The target is the mouse UPF0728 protein C10orf53 homolog.

Target sequence: MPAQAVVTLRYGPYSAVGLSVEHRTYRLQGLQAVLAKDGHQIILEQIEDWNLVELVVNEETVFQCDIQELEFGGDGKLDPLCEEARIAVLNAF

Starting minibinder sequence: SEIIRQRIQNFLDATKDEPVDTPEEQREAAIVTADQVTTQLKKYSKEEREEFEREFLELLEEAPMSERLKRINLMAFRFMVRLFQ

Co-folded model of the target and the binder:
Amino acid sequence: MPAQAVVTLRYGPYSAVGLSVEHRTYRLQGLQAVLAKDGHQIILEQIEDWNLVELVVNEETVFQCDIQELEFGGDGKLDPLCEEARIAVLNAF
Amino acid sequence: SEIIRQRIQNFLDATKDEPVDTPEEQREAAIVTADQVTTQLKKYSKEEREEFEREFLELLEEAPMSERLKRINLMAFRFMVRLFQ
Repeated sequence: MPAQAVVTLRYGPYSAVGLSVEHRTYRLQGLQAVLAKDGHQIILEQIEDWNLVELVVNEETVFQCDIQELEFGGDGKLDPLCEEARIAVLNAF
Repeated sequence: SEIIRQRIQNFLDATKDEPVDTPEEQREAAIVTADQVTTQLKKYSKEEREEFEREFLELLEEAPMSERLKRINLMAFRFMVRLFQ
């Protein structure tokens, strides 16, 4: 069994079609799914930096992306950014 | 293709239980649909956009969600597709 880590998922607001979507998490579901499948505990943290998504492990940012590049929903299997994030967290140990 | 269908299904599954009783709830649901549609249309070629349109309508018709939510999805979808013409 892989070791459990505490991964803080920091996410900022973003906009769609000229309207603020603010801190909606629909685009984070795949990321949460791939991390949970590896056995990690996920803590969500709202931040105010627009478009920013960060994963923090042991107080170090190990992955960063633009939330607009993440796919909606699902288990993350169709989203190559989710696999990159999964590996970045694994490499943090 | 199968990837386009799965992405649509992922979206519909994630949103099937959204409340749409009040005008504000209805507006929020429309914005979420517009966000999804915009994201996909920006990524797709003309041929993929046509496939996305067909598949979205087909999967939406069969989705296990309220008729009101389906109508909101449909209206937002058609509006965004027109804007990308």

Every structure and outcome described here is a computed prediction, and none rests on measurement.

The first trial combines the binder substitutions R7Y and Q40N, and predicted affinity goes down. Arg7, on the binder's first helix, forms a salt bridge with target Glu71. Tyrosine still lies against Glu71 and also reaches target Leu78, hydrogen bonding to its backbone, but it has no charge to pair with the glutamate. Position 40 only grazes Glu71 with either side chain. The lost salt bridge is a plausible cause, although neither substitution is tested alone. The starting design remains the incumbent, the best design so far.

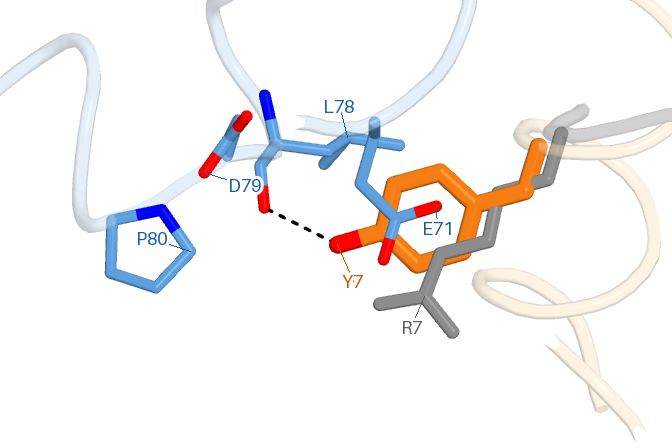
R7Y is shown near target Glu71 and Leu78, with the old side chain in gray, the new one in orange and target residues in blue. These views use one predicted model apiece and draw its polar contacts as dashes; some don't hold up in repeat predictions, and the text doesn't count them.

In the second trial, the paired A14H and T39E change severely hurts predicted binding. In the incumbent, binder Ala14 sits at the fringe of target Tyr26, Gln29 and Gly73, while Thr39, on the binder's second helix, hydrogen bonds to target Arg27. The variant cannot be placed reliably on the target, so its contacts offer no explanation. Histidine may be too bulky for its site, or glutamate may fit poorly despite a charge complementary to Arg27. Both are discarded.

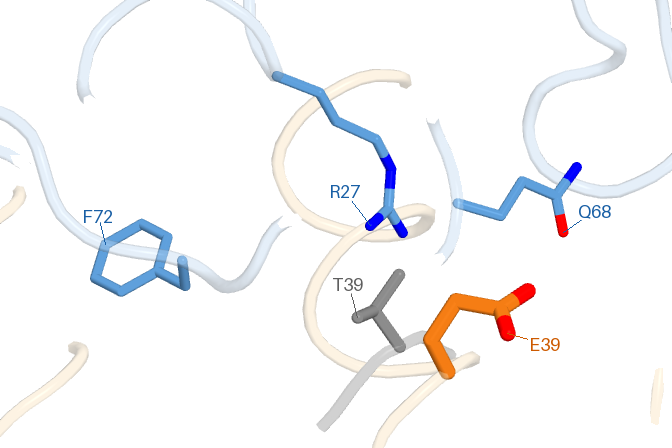
T39E is shown with target Arg27, Gln68 and Phe72.

What D35M and Q36L produce in the third trial is weaker predicted binding. Binder Asp35 makes a salt bridge with target Arg27, hydrogen bonds to target Tyr14, and rests against target Ala16 and Phe72. Binder Gln36 also meets Phe72. The variant's binding geometry is uncertain, but methionine cannot reproduce the polar interactions of a carboxylate, which may account for the decline. The leucine's share is unresolved, and the incumbent stands.

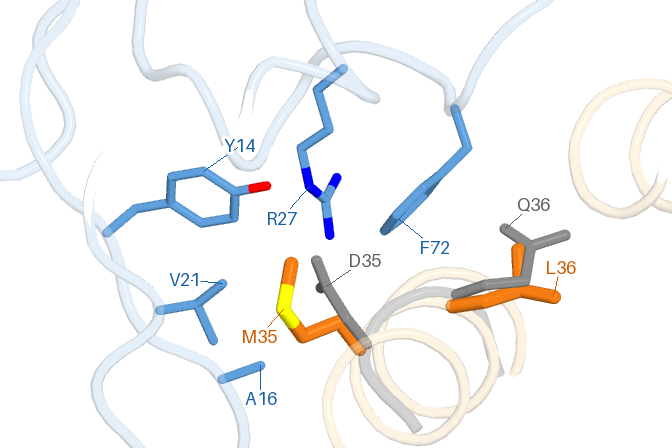
D35M and Q36L are shown with target Tyr14, Ala16, Arg27 and Phe72.

The fourth trial sets Q36M and K43H against the incumbent, and modelled binding is stronger. Methionine keeps the contact that binder Gln36 makes with target Phe72, whereas histidine gives up the salt bridge from binder Lys43 to target Glu71 and finds no lasting partner. A reasonable inference is that a flexible, nonpolar side chain suits the phenyl ring better than an amide does, though the two effects cannot be separated. Both substitutions are carried forward.

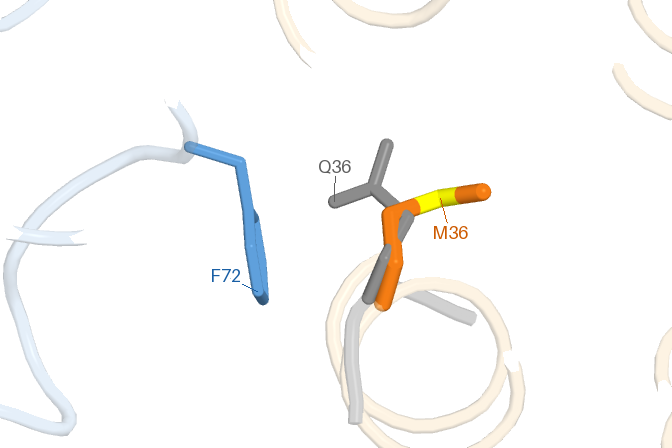
Q36M is shown beside target Phe72.

The fifth trial introduces N10H, E18M and T38S, and predicted affinity goes up slightly. Binder Asn10 lies against target Gly73 and Gly74, and histidine extends this contact to Leu78. In a binder loop, Met18 rests on target Tyr26, replacing a glutamate that in the incumbent pairs with target Arg24. Position 38 only brushes target Val17 before and after, while binder Ile31 shifts from target Leu19 to Ser20. The small gain belongs to the set, and all three substitutions enter the incumbent.

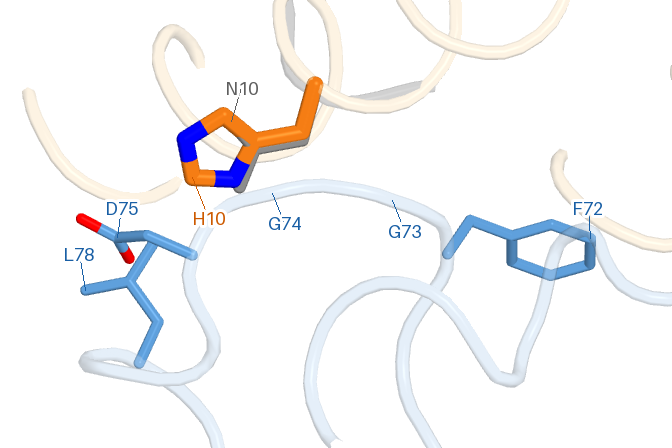
N10H is shown with target Gly73, Gly74 and Leu78.

In the sixth trial, the V32I change is about neutral for predicted binding. Binder Val32 already touches target Tyr26, and isoleucine, larger by one carbon, reaches target Arg24 as well. The added contact brings no evident benefit, so valine stays.

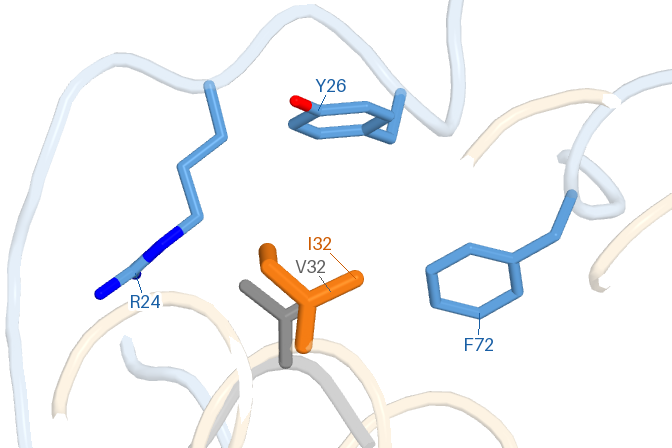
V32I is shown with target Arg24, Tyr26 and Phe72.

What S38T and E55L yield in the seventh trial is essentially unaltered computed binding. Threonine, like serine, makes only glancing contact with target Val17, and position 55, on the binder's third helix, has no persistent contact with the target in either form. Such peripheral positions would be expected to matter little, and neither substitution is kept.

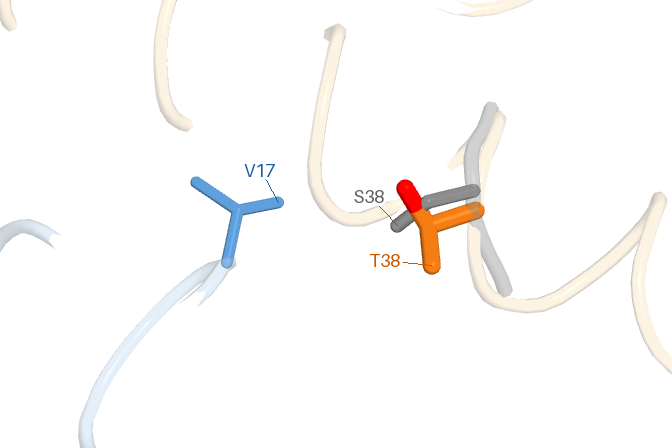
S38T is shown beside target Val17.

The eighth trial pairs V32I with T33V, and predicted binding is slightly stronger than the incumbent's. Binder position 32 stays on target Tyr26, and neither threonine nor valine at position 33 engages the target consistently. Elsewhere, binder Ile31 returns from target Ser20 to Leu19, binder Met80 meets target Val17, and binder Gln40 loses a hydrogen bond to target Glu71. Since V32I alone is neutral in the same background, the gain seems to need T33V, by itself or in combination, perhaps through a small adjustment in how the second helix sits. Both are retained.

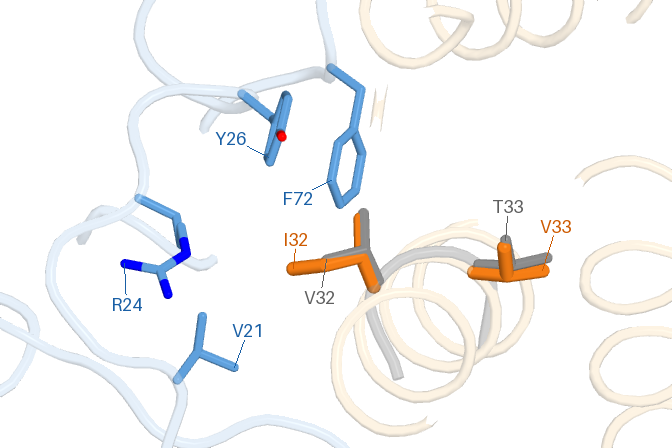
V32I and T33V are shown with target Val21, Arg24, Tyr26 and Phe72.

The ninth trial makes T15I and M36F, and predicted affinity rises. The partners are unchanged, with binder position 15 on target Tyr26 and position 36 on target Phe72. Isoleucine offers the tyrosine a wholly nonpolar surface in place of one bearing a hydroxyl, and phenylalanine allows one aromatic ring to meet another. Either or both could improve the fit, and both join the incumbent.

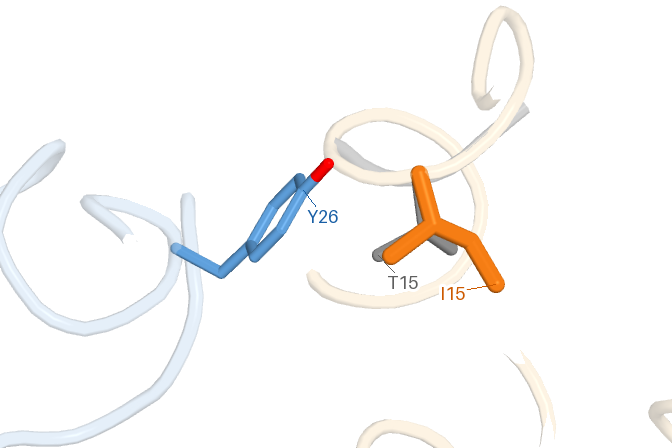
T15I is shown beside target Tyr26.

In the tenth trial, the H10N change helps predicted binding. Binder His10 spans target Gly73, Gly74 and Leu78, whereas the restored asparagine touches only Gly74. A compact amide may sit more comfortably against this glycine-rich loop, whose surface is largely backbone. The result also suggests that histidine was not the source of the fifth trial's gain, although the background has since changed. Asn10 is carried forward.

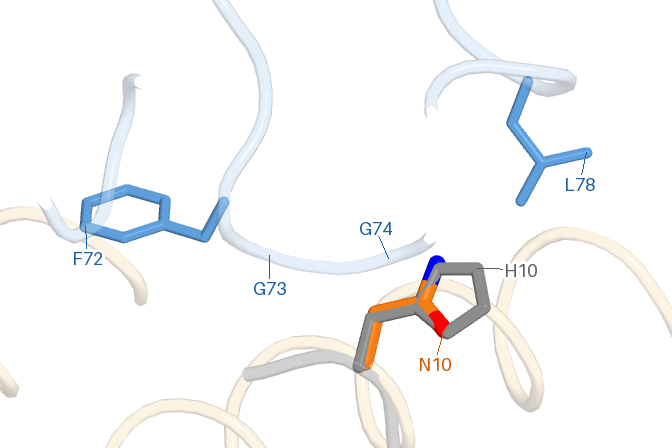
H10N is shown with target Phe72, Gly73, Gly74 and Leu78.

What E28G produces in the eleventh trial is tighter modelled binding. Binder Glu28 lies against target Arg24 and forms a salt bridge with it, while glycine scarcely reaches that residue. The contacts do not explain the improvement. An exposed salt bridge can be worth little once the cost of shedding water is paid, but that remains conjecture here. Gly28 enters the incumbent.

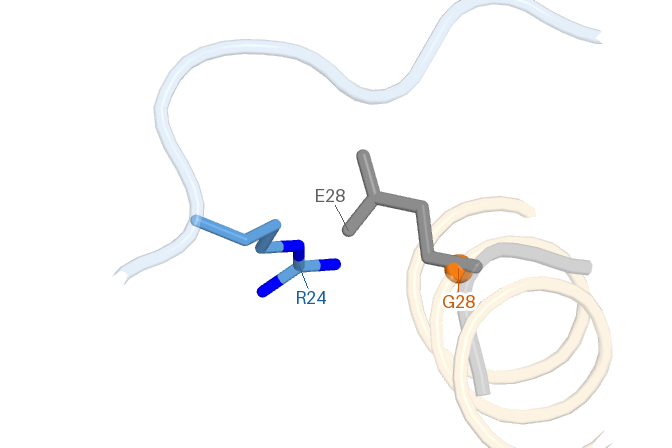
E28G is shown beside target Arg24.

The twelfth trial compares T39K with the incumbent, and predicted binding is roughly equivalent. Binder Thr39 hydrogen bonds to target Arg27. Lysine instead lies along target Glu71 and Phe72 and makes a salt bridge with the glutamate, but it also brings a positive charge close to Arg27. The new attractions may be offset by that repulsion and the lost hydrogen bond. Threonine is retained.

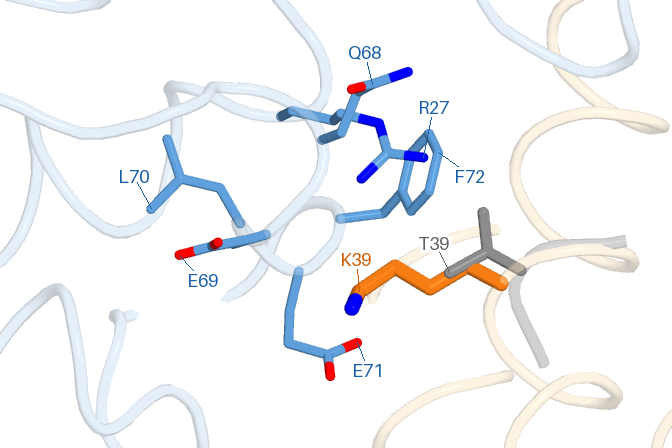
T39K is shown with target Arg27, Glu71 and Phe72.

The thirteenth trial introduces M18R, and predicted affinity falls sharply. Binder Met18 rests on target Tyr26, whereas arginine leaves the ring to contact and hydrogen bond with target His23. Nearby contacts also rearrange: binder Ala14 meets Tyr26, binder Ile31 and Ile32 meet target Val21, and Ile32 loses target Arg24. These new contacts apparently fail to replace the nonpolar cover that methionine gives Tyr26, and a positive charge may also be unwelcome near the target's arginines. The substitution is dropped.

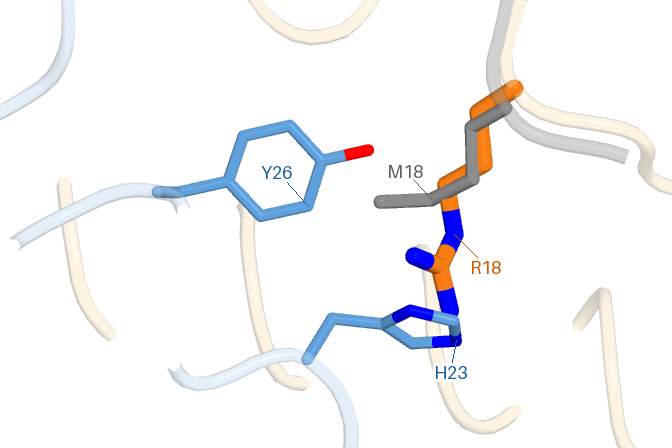
M18R is shown with target His23 and Tyr26.

In the fourteenth trial, the F36L change hurts predicted binding. Both side chains contact target Phe72, so the difference probably lies in the quality of the fit, since leucine is hydrophobic but lacks the broad, flat face of a ring. This single substitution supports a preference for phenylalanine over leucine at binder position 36, and the incumbent is unchanged.

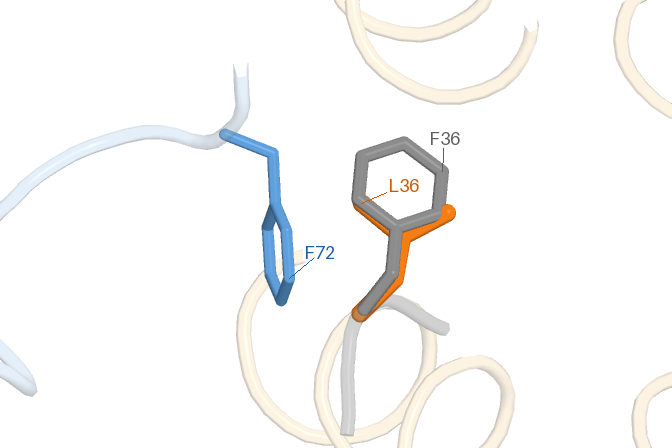
F36L is shown beside target Phe72.

The best design overall is the incumbent established in the eleventh trial, which is predicted to bind far better than the starting design and has a confidently modelled interface. It differs from the start by T15I, E18M, E28G, V32I, T33V, Q36F, T38S and K43H.

Final sequence: SEIIRQRIQNFLDAIKDMPVDTPEEQRGAAIIVADFVSTQLKHYSKEEREEFEREFLELLEEAPMSERLKRINLMAFRFMVRLFQ

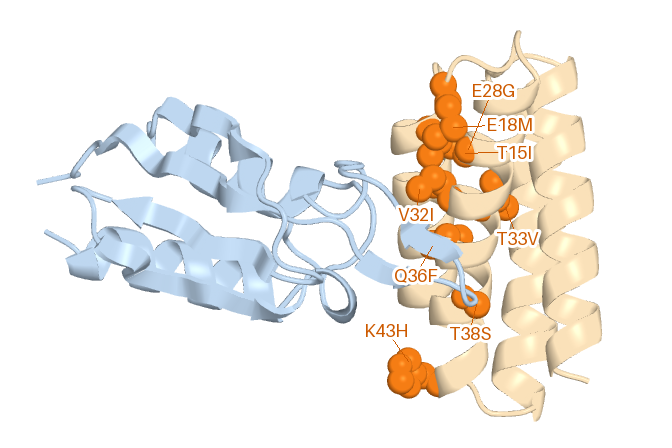
The whole final complex is shown with the target in pale blue, the binder in pale orange and the side chains that differ from the start as orange spheres.

The predictions favor a binder that covers two aromatic residues in the target's loops, Tyr26 and Phe72, with nonpolar side chains. Binder Ile15, Met18 and Ile32 gather around Tyr26, while binder Phe11 and Phe36 meet Phe72. The most direct evidence is for methionine over arginine at position 18 and an aromatic ring over leucine at position 36. Further contacts, never varied in these trials, join binder Ile31 to target Leu19, binder Ala34 and Met80 to target Val17, and binder Gln6 to target Leu78.

The favored designs also keep a few polar interactions: binder Asp35 with target Tyr14 and Arg27, binder Thr39 with Arg27, and binder Arg7 with target Glu71. Support for these comes only from paired substitutions, and position 39 tolerates lysine. Other salt bridges appear dispensable, since the design improves without binder Lys43 and does better with glycine than glutamate at position 28. Against the target's glycine-rich loop, asparagine is preferred to the larger histidine at binder position 10. The predictions argue most strongly against arginine at position 18 and the combination of His14 with Glu39, and they give no reason to choose a side chain merely because it touches more of the target.